# Mutating an antibody Fv against a Streptomyces phosphopantetheine attachment site

A serine flanked by an aspartate and a leucine marks the target, a phosphopantetheine attachment site from Streptomyces. In carrier proteins, the serine of this motif receives the phosphopantetheine arm. The binder is an antibody Fv. Every structure and binding effect described here is computed, not measured.

Target sequence: MTEDSVLKAVLAAVREVAPGAEISDDTALIAQRVIDSLSLLSLVSLLEKEFSVTIRDSEILPAHFESPLAVRAFLKSKGC

Starting Fv: VH: EVTLKESGPALVKPTQTLTLTCTFSGFSDNLWFYLDGWIRQPPGKALEWLANIQDDDRKYYNPSLKNRLTISKDTSKNQVVLTMTNMDPVDTATYYCARLAGFRKFVWGQGTMVTVSS VL: DIQMTQSPSSLSASVGDRVTITCLASEDVRKLLAWYQQKPGKAPKLLIYAASSLESGVPSRFSGSGSGTDYTLTISSLQPEDFATYYCQQLFSRLLTFGGGTKVEIK

Structure prediction before any mutation:
């Protein structure tokens, strides 16, 4: 049985940059300020490493990072 | 494109309080998260980070100077303000403001020279 | 507090030389590292961000590499206009510290 490996990796990355926060698939990362300007940089760096992908500055948008599900959808659109 | 401009006195006497203002103008593509900071550079010496303030008003100070520094923002004027107390001649430096706005990089102001002498 | 140790503190080189500058962080900064060029009397100019990403308008002779604690700025063929001081900066911790700088002088 194949789990959603992209979502699992996204959740792990978010938990690493926001330790102690309760993170679910639909946690409002931006609206609840689970991430901030510096932890967003850390999250992008972790995702680029984990998925061996380049995230361009123009792709760092609220719609792509508003929740773990949004991040997963963005990574899927990049071929992950 | 956002531009930053530092303003404040060019000359300050020892023991006085320095107030520097950074004014932002223009458009920013990624203003939903940002961090504004102050950096200084004594003549011929290295860059030194002083303080930063995030869009949600969280503040961080250089520990060696934290009792002398206050950073604040005035969103109605599109400004960030640094106050530094008890100025001394060793604080003579060029002071820069900078903004980090989701592009993994800072955009810098031109800097303003502050001389501390009698 | 993350300490950034930059080496060498100064160097002299000829036009056309390959120049390498290193920046050592006291802990892993996860490639959240910028390189700046500063000429006398001017604000620092961004060259490299995110350890290896070239800023728009920066000549391709500049490149950045590294990960973890060890980072390198390389100028593949030094030009007369590259006389400047170079700084690294980490963006991982909230105390956004700089390296001590490397002054590059053209022979």
């Amino acid at each position: 049985m194949t789990e959603d490996s992209v979502l699992k990796a996204v959740l792990a990355a978010v938990r690493e940059v926001a330790p102690g926060a309760e993170i679910s698939d639909d946690t409002a990362l931006i609206a609840q300020r689970v991430i901030d300007s510096l932890s967003l940089l850390s999250l992008v760096s972790l995702l680029e490493k984990e998925f061996s992908v380049t995230i361009r500055d123009s792709e760092i948008l609220p719609a792509h990072f508003e929740s773990p599900l949004a991040v997963r959808a963005f990574l899927k659109s990049k071929g992950c | 494109e956002v531009t930053l401009k530092e303003s404040g006195p060019a000359l300050v006497k020892p023991t006085q309080t320095l107030t520097l203002t950074c004014t932002f103008s223009g458009f920013s593509d990624n203003l939903w998260f940002y961090l504004d900071g102050w950096i200084r550079q004594p003549p011929g010496k290295a860059l030194e980070w002083l303080a930063n303030i995030q869009d949600d008003d969280r503040k961080y100070y250089n520990p060696s100077l934290k009792n002398r520094l206050t950073i604040s923002k005035d969103t109605s004027k599109n400004q960030v303000v640094l106050t530094m107390t008890n100025m001394d001649p060793v604080d003579t430096a060029t002071y820069y403001c900078a903004r980090l706005a989701g592009f993994r990089k800072f955009v810098w102001g031109q800097g303003t020279m502050v001389t501390v002498s009698s | 507090d993350i300490q950034m140790t930059q080496s060498p503190s100064s160097l002299s080189a000829s036009v056309g030389d390959r120049v390498t500058i290193t920046c050592l962080a006291s802990e892993d900064v996860r490639k959240l590292l910028a390189w700046y060029q500063q000429k006398p009397g001017k604000a620092p100019k961004l060259l490299i961000y995110a350890a290896s990403s070239l800023e728009s308008g920066v000549p391709s002779r500049f490149s950045g590499s590294g990960s973890g604690t060890d980072y390198t700025l390389t100028i593949s063929s030094l030009q007369p206009e590259d006389f400047a001081t170079y700084y690294c900066q980490q963006l991982f911790s909230r105390l956004l510290t700089f390296g001590g700088g490397t002054k590059v002088e053209i022979k």

Numbering runs sequentially along each chain and follows no antibody scheme. The target's serine is S37, on a largely helical surface where L38, L40 and L41 lie among the charged E16, R33, D36, E48 and D57. Each variant is made from, and compared with, the best design so far, called the incumbent.

## Heavy-chain F33E and light-chain Y49N

Owing to heavy-chain F33E and light-chain Y49N, the complex is predicted to weaken. In CDR-H1, F33 lies against target I30, R33, I35, D36, S37 and L40. Glutamate trades that packing for a salt bridge to R33 and brings its charge close to the acidic D36. In the light-chain framework, Y49 hydrogen-bonds to target D57, which asparagine hardly reaches. Either mutation could be responsible.

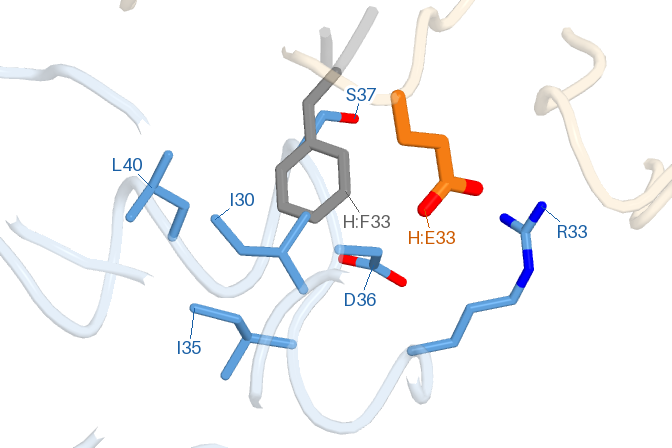
Heavy-chain F33E near target I30, R33, D36 and L40, with the old side chain gray, the new one orange and target residues blue. Only one of the repeated predictions is pictured each time, with dashes for its possible hydrogen bonds; the text follows the consensus of the predictions, so the two can differ.

## Heavy-chain L100V

Introduce heavy-chain L100V and the result is a decline in predicted binding. This CDR-H3 leucine rests on target L41, whereas the shorter valine only grazes it. Light-chain L91 also loses contact with L41, which suggests a loosened hydrophobic cluster.

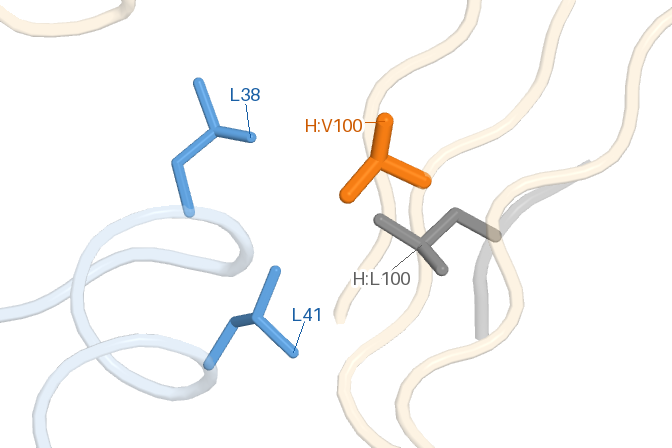
Heavy-chain L100V beside target L38 and L41.

## Light-chain L32R

Light-chain L32R is likely a setback for computed binding. In CDR-L1, leucine covers target L41 and S42. Arginine hydrogen-bonds to S42 but gives up L41, as does light-chain L91. The polar bond apparently fails to repay the lost nonpolar packing.

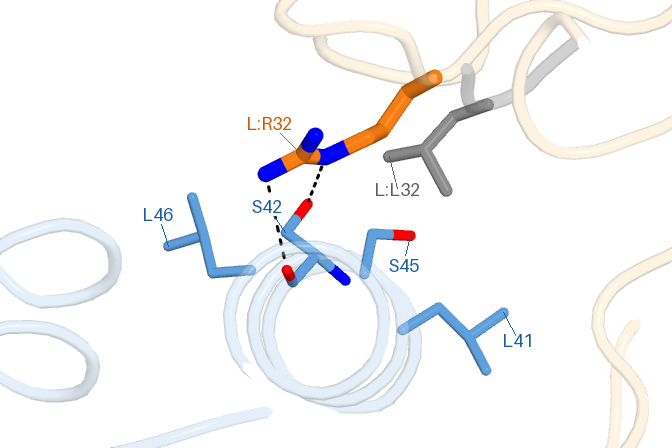
Light-chain L32R with target L41, S42, S45 and L46.

## Heavy-chain R104Y and light-chain R94Y

Following heavy-chain R104Y and light-chain R94Y, the complex shows about the same predicted binding. R104, in CDR-H3, forms salt bridges with target E48 and D57, hydrogen-bonds to the I55 backbone and touches L41 and V44. Tyrosine keeps only L41. In CDR-L3, Y94 replaces a salt bridge to target D36 with a hydrogen bond. New packing of heavy-chain F103 against target L41 and I60 may offset the losses. The starting design remains the incumbent.

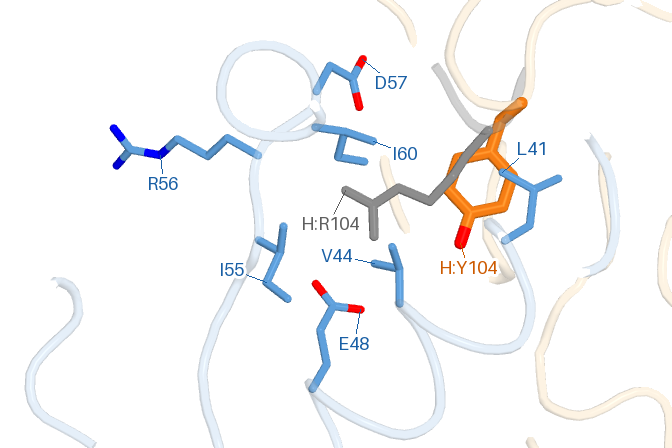
Heavy-chain R104Y among target L41, V44, E48, I55 and D57.

## Heavy-chain R58E

With heavy-chain R58E, the modelled complex holds about as well as before. The CDR-H2 arginine pairs with target D36 but also sits near the positive R33. Glutamate makes no lasting contact, so an attraction and a repulsion disappear together and may cancel. The mutation is not kept.

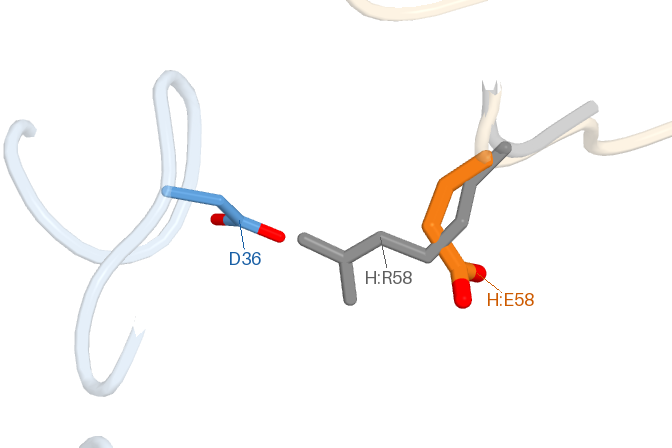
Heavy-chain R58E and target D36.

## Heavy-chain L100W and light-chain R30I

Introduce heavy-chain L100W with light-chain R30I and predicted binding declines. The tryptophan touches target L38 as well as L41, but light-chain L91 loses L41. In CDR-L1, isoleucine retains the backbone hydrogen bond to target S45 while forfeiting arginine's salt bridge to E16. Crowding and lost charge pairing are both plausible causes.

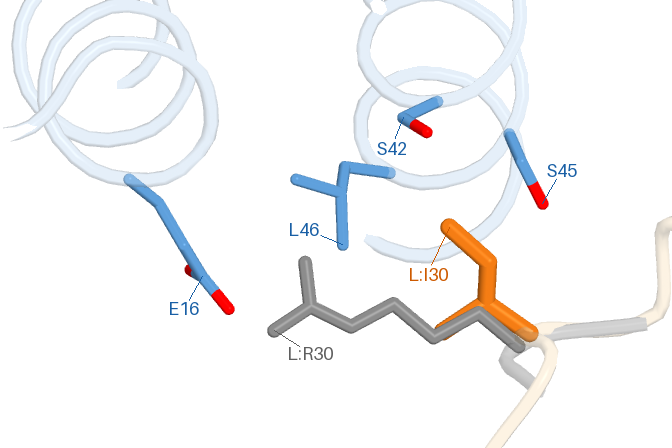
Light-chain R30I near target E16, S42, S45 and L46.

## Light-chain S53R

Light-chain S53R is likely an improvement in modelled binding. The CDR-L2 serine has no stable contact with the target. Arginine reaches far enough to form a salt bridge with target E48 and a hydrogen bond to the I55 backbone. These gains appear to outweigh the loss of salt bridges from heavy-chain D56 and K105. This variant becomes the incumbent.

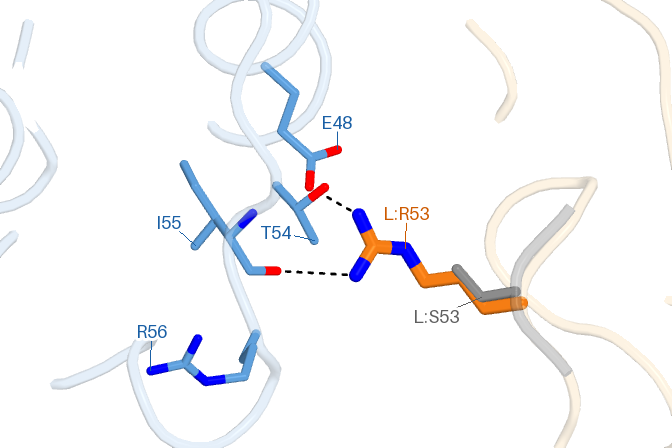
Light-chain S53R with target E48, T54, I55 and R56.

## Heavy-chain W32I and light-chain L32A

Following heavy-chain W32I and light-chain L32A, predicted binding is severely impaired. W32, in CDR-H1, spans target I30, L40, I60, L61 and P62, of which isoleucine retains only I30 and P62. The light-chain alanine scarcely meets target L41, and light-chain R30 loses its hydrogen bonds to target S42 and S45. Shrinking both hydrophobic side chains at once probably explains the large drop.

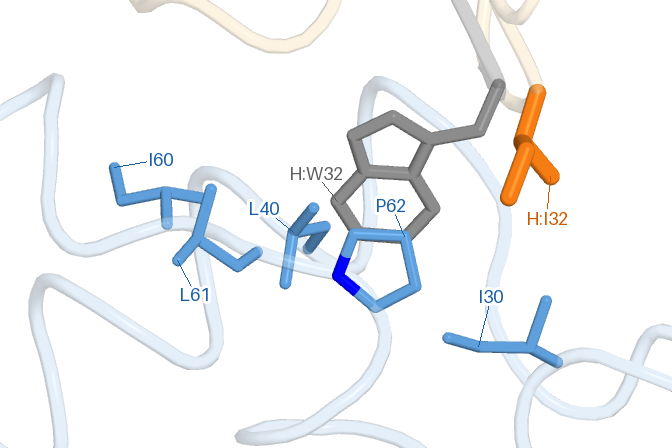
Heavy-chain W32I against target I30, L40, I60, L61 and P62.

## Heavy-chain F33L and light-chain R94H

Owing to heavy-chain F33L and light-chain R94H, the complex is predicted to strengthen. Leucine preserves packing against target I30, D36, S37 and L40, releasing only I35. Histidine stays on target L38 and exchanges the D36 salt bridge for a hydrogen bond. Heavy-chain D56 also regains its salt bridge to target R33. Smaller side chains may fit better around the serine motif, though neither mutation is tested alone. Both are carried forward.

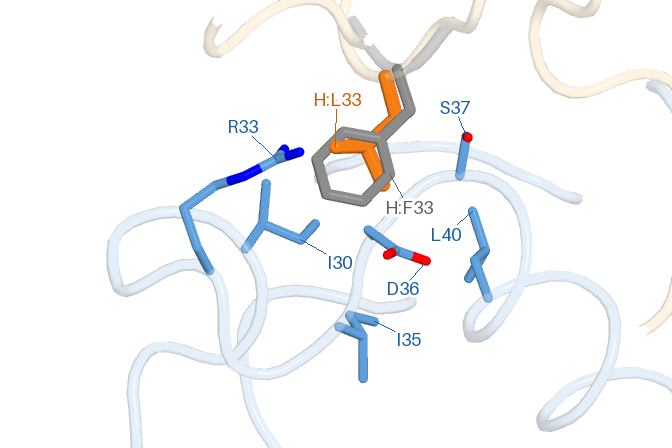
Heavy-chain F33L among target I30, I35, D36, S37 and L40.

## Heavy-chain L33I and G102D

Introduce heavy-chain L33I and G102D and there is no clear shift in predicted binding. Isoleucine loses target I30 but keeps D36, S37 and L40. The CDR-H3 aspartate, like the glycine before it, only brushes target D57 and I60. A new salt bridge from light-chain R53 to target D57 may balance the lost packing. The incumbent stands.

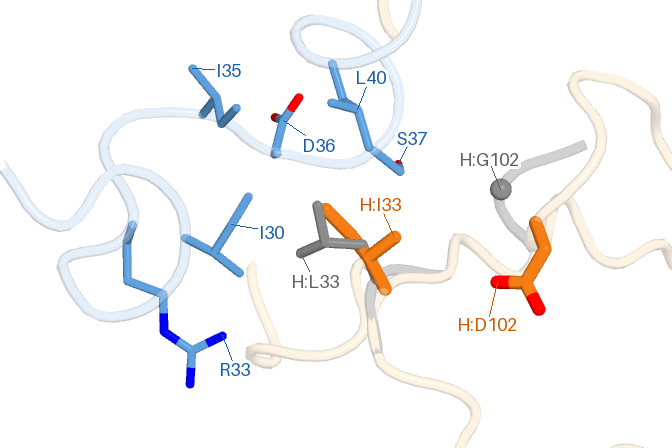
Heavy-chain L33I and G102D, with target I30, D36, S37 and L40.

## Heavy-chain W32M and F103R

Heavy-chain W32M with F103R is likely a wash for computed binding. Methionine abandons nearly all of tryptophan's packing, leaving a faint contact with target I30. In CDR-H3, arginine stays against target D57 and adds a hydrogen bond to its backbone. That may compensate, but the contacts do not fully explain why so much packing can be spared. Neither mutation is kept.

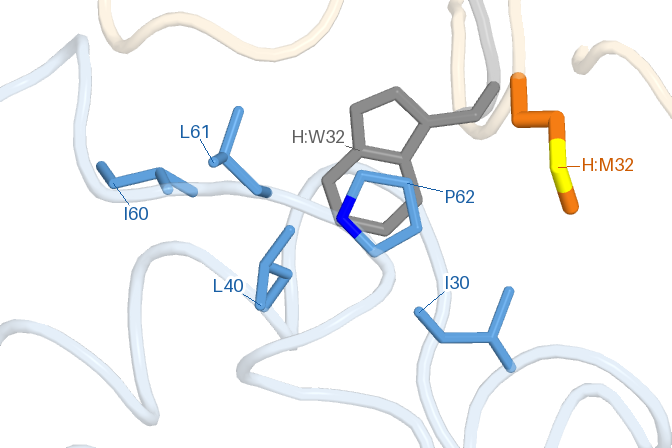
Heavy-chain W32M with target I30, L40, I60, L61 and P62.

## Heavy-chain D56E and G102R

Following heavy-chain D56E and G102R, the modelled complex shows impaired binding. D56, in CDR-H2, forms a salt bridge with target R33 that the longer glutamate fails to hold. R102 merely skims target D57 and S58. Heavy-chain R58 also loses its salt bridge to target D36, and new hydrogen bonds to target S37 seem insufficient to make up the difference.

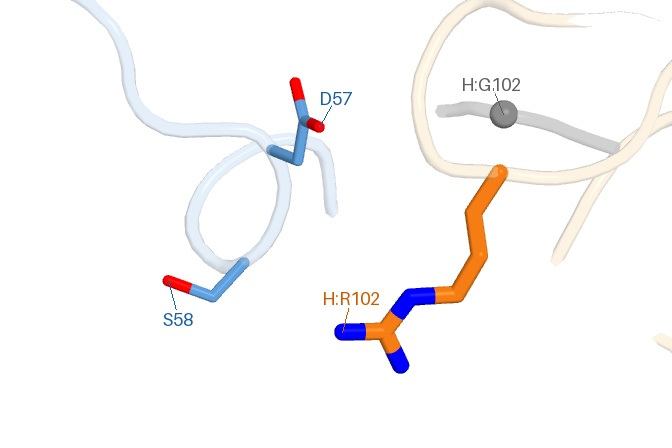
Heavy-chain G102R near target D57 and S58.

## Heavy-chain W32F

With heavy-chain W32F, the complex is expected to stay about as strong as before. Phenylalanine contacts the same target residues as tryptophan, so a smaller aromatic ring seems enough to cover this nonpolar patch. The incumbent keeps W32.

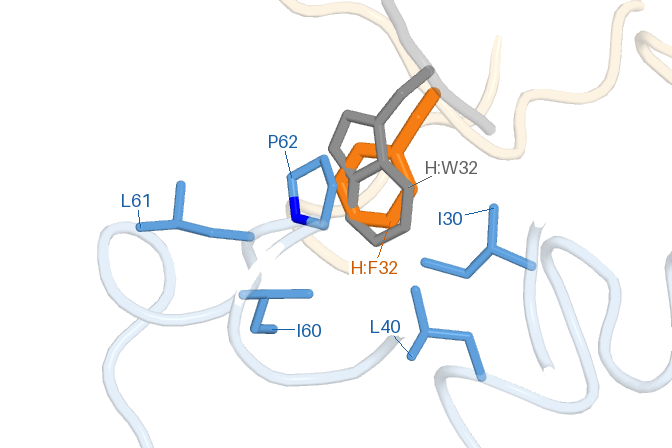
Heavy-chain W32F against target I30, L40, I60, L61 and P62.

## Heavy-chain G102D and light-chain F92K

Introduce heavy-chain G102D with light-chain F92K and predicted binding improves. D102 only grazes target I60, and the CDR-L3 lysine stays as marginal to target L38 and S42 as the phenylalanine it replaces. The contacts do not explain the gain, and no variant isolates either mutation. Both pass into the new incumbent.

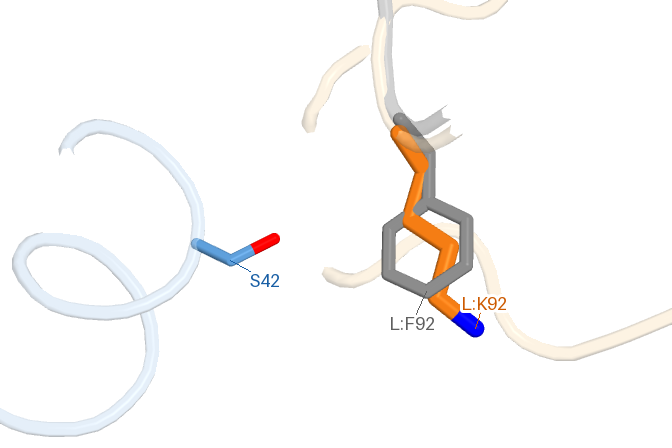
Light-chain F92K and target S42.

## Heavy-chain R104L and light-chain Y49M

Heavy-chain R104L with light-chain Y49M is likely a major setback for predicted binding. Leucine cannot reproduce arginine's salt bridges to target E48 and D57 or its hydrogen bond to the I55 backbone, and it also leaves L41 and I60. Methionine touches target L41 but lacks tyrosine's hydrogen bond to D57. Although light-chain R53 now pairs with D57, this acidic edge is probably left short of polar partners.

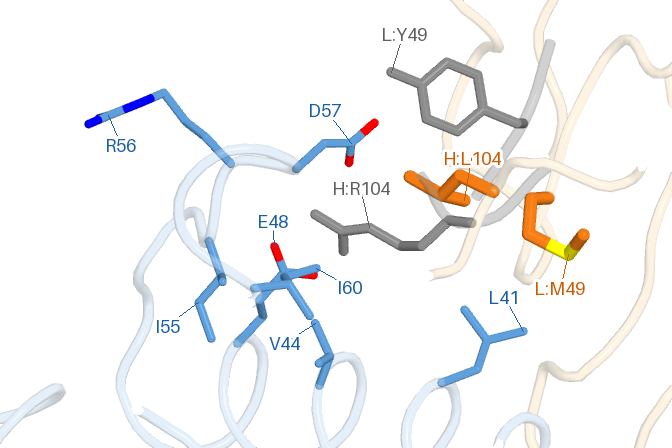
Heavy-chain R104L and light-chain Y49M among target L41, E48, I55, D57 and I60.

## Heavy-chain L100W

Following heavy-chain L100W alone, computed binding is impaired. In this incumbent the leucine contacts target L38 and L41. Tryptophan contacts S37 and L41 instead, and light-chain L96 also loses L38. Since the smaller valine fares poorly too, the position appears to select for leucine's size and shape.

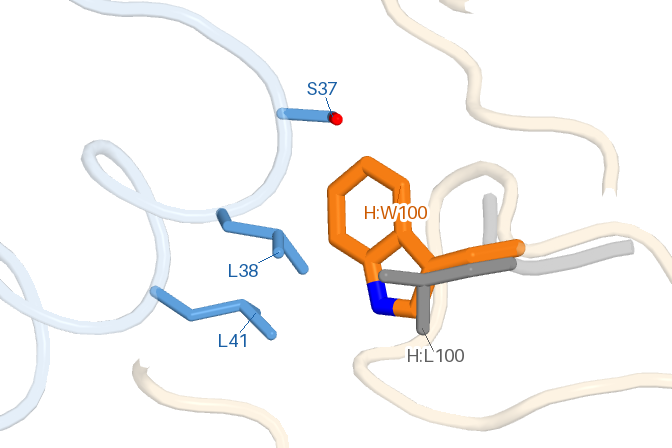
Heavy-chain L100W beside target S37, L38 and L41.

## Heavy-chain L100W and R104T

Owing to heavy-chain L100W and R104T, the complex is predicted to weaken sharply. Tryptophan again gives up target L38. Threonine rests on target D57 but loses arginine's salt bridges, its bond to the I55 backbone and its packing against L41 and I60. The decline exceeds that of L100W alone in the same incumbent, which points to an added cost from R104T.

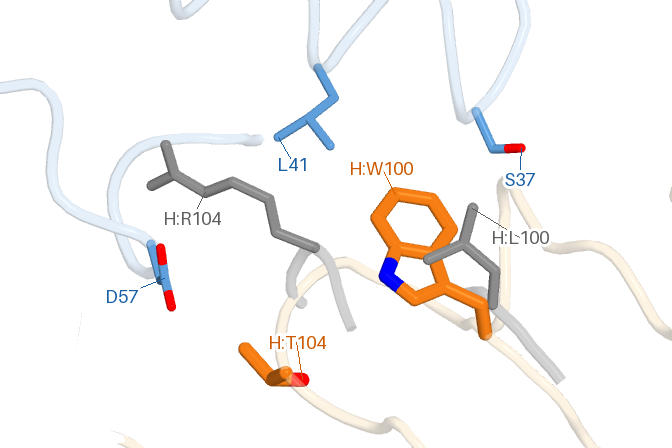
Heavy-chain R104T and L100W with target S37, L41 and D57, the old binder superimposed on the new pose.

## The resulting design

The best design carries heavy-chain F33L and G102D with light-chain S53R, F92K and R94H. Its predicted binding is far better than that of the starting Fv, and its interface is modelled with confidence.

Final Fv: VH: EVTLKESGPALVKPTQTLTLTCTFSGFSDNLWLYLDGWIRQPPGKALEWLANIQDDDRKYYNPSLKNRLTISKDTSKNQVVLTMTNMDPVDTATYYCARLADFRKFVWGQGTMVTVSS VL: DIQMTQSPSSLSASVGDRVTITCLASEDVRKLLAWYQQKPGKAPKLLIYAASRLESGVPSRFSGSGSGTDYTLTISSLQPEDFATYYCQQLKSHLLTFGGGTKVEIK

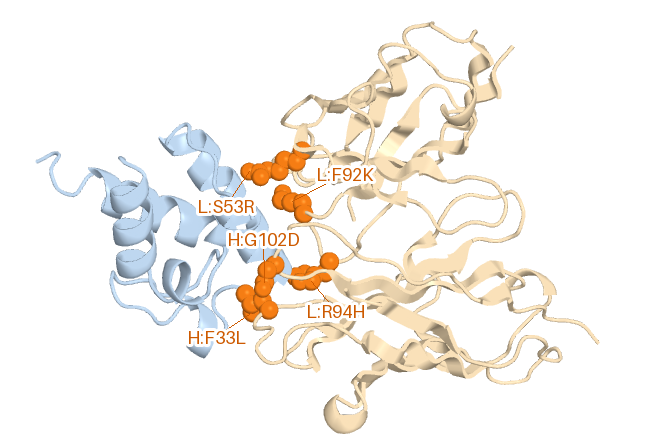
The whole final complex, with the target pale blue, the binder pale orange and side chains that differ from the start as orange spheres.

## What this target wants from a binder

The predictions favor well-fitted aliphatic side chains over target L38 and L41, notably leucine at heavy-chain 100 and light-chain 32. Beside target S37, heavy-chain 33 suits a medium-sized hydrophobic residue. Either tryptophan or phenylalanine at heavy-chain 32 covers the neighboring patch around target L40 and I60.

Around this core, the predictions favor polar partners of suitable reach. Arginines at heavy-chain 104 and light-chain 53 meet target E48 and the I55 backbone, and the former joins light-chain Y49 at target D57. Light-chain R30 pairs with target E16, heavy-chain D56 with target R33, and light-chain H94 with target D36.

The clearest substitutions to avoid are valine or tryptophan at heavy-chain 100, arginine at light-chain 32 and a short side chain at heavy-chain 104, where tyrosine is tolerated in one pairing. On the weaker evidence of paired mutations, the predictions also disfavor an acid at heavy-chain 33, next to target D36, and shrinking position 32 in both chains at once.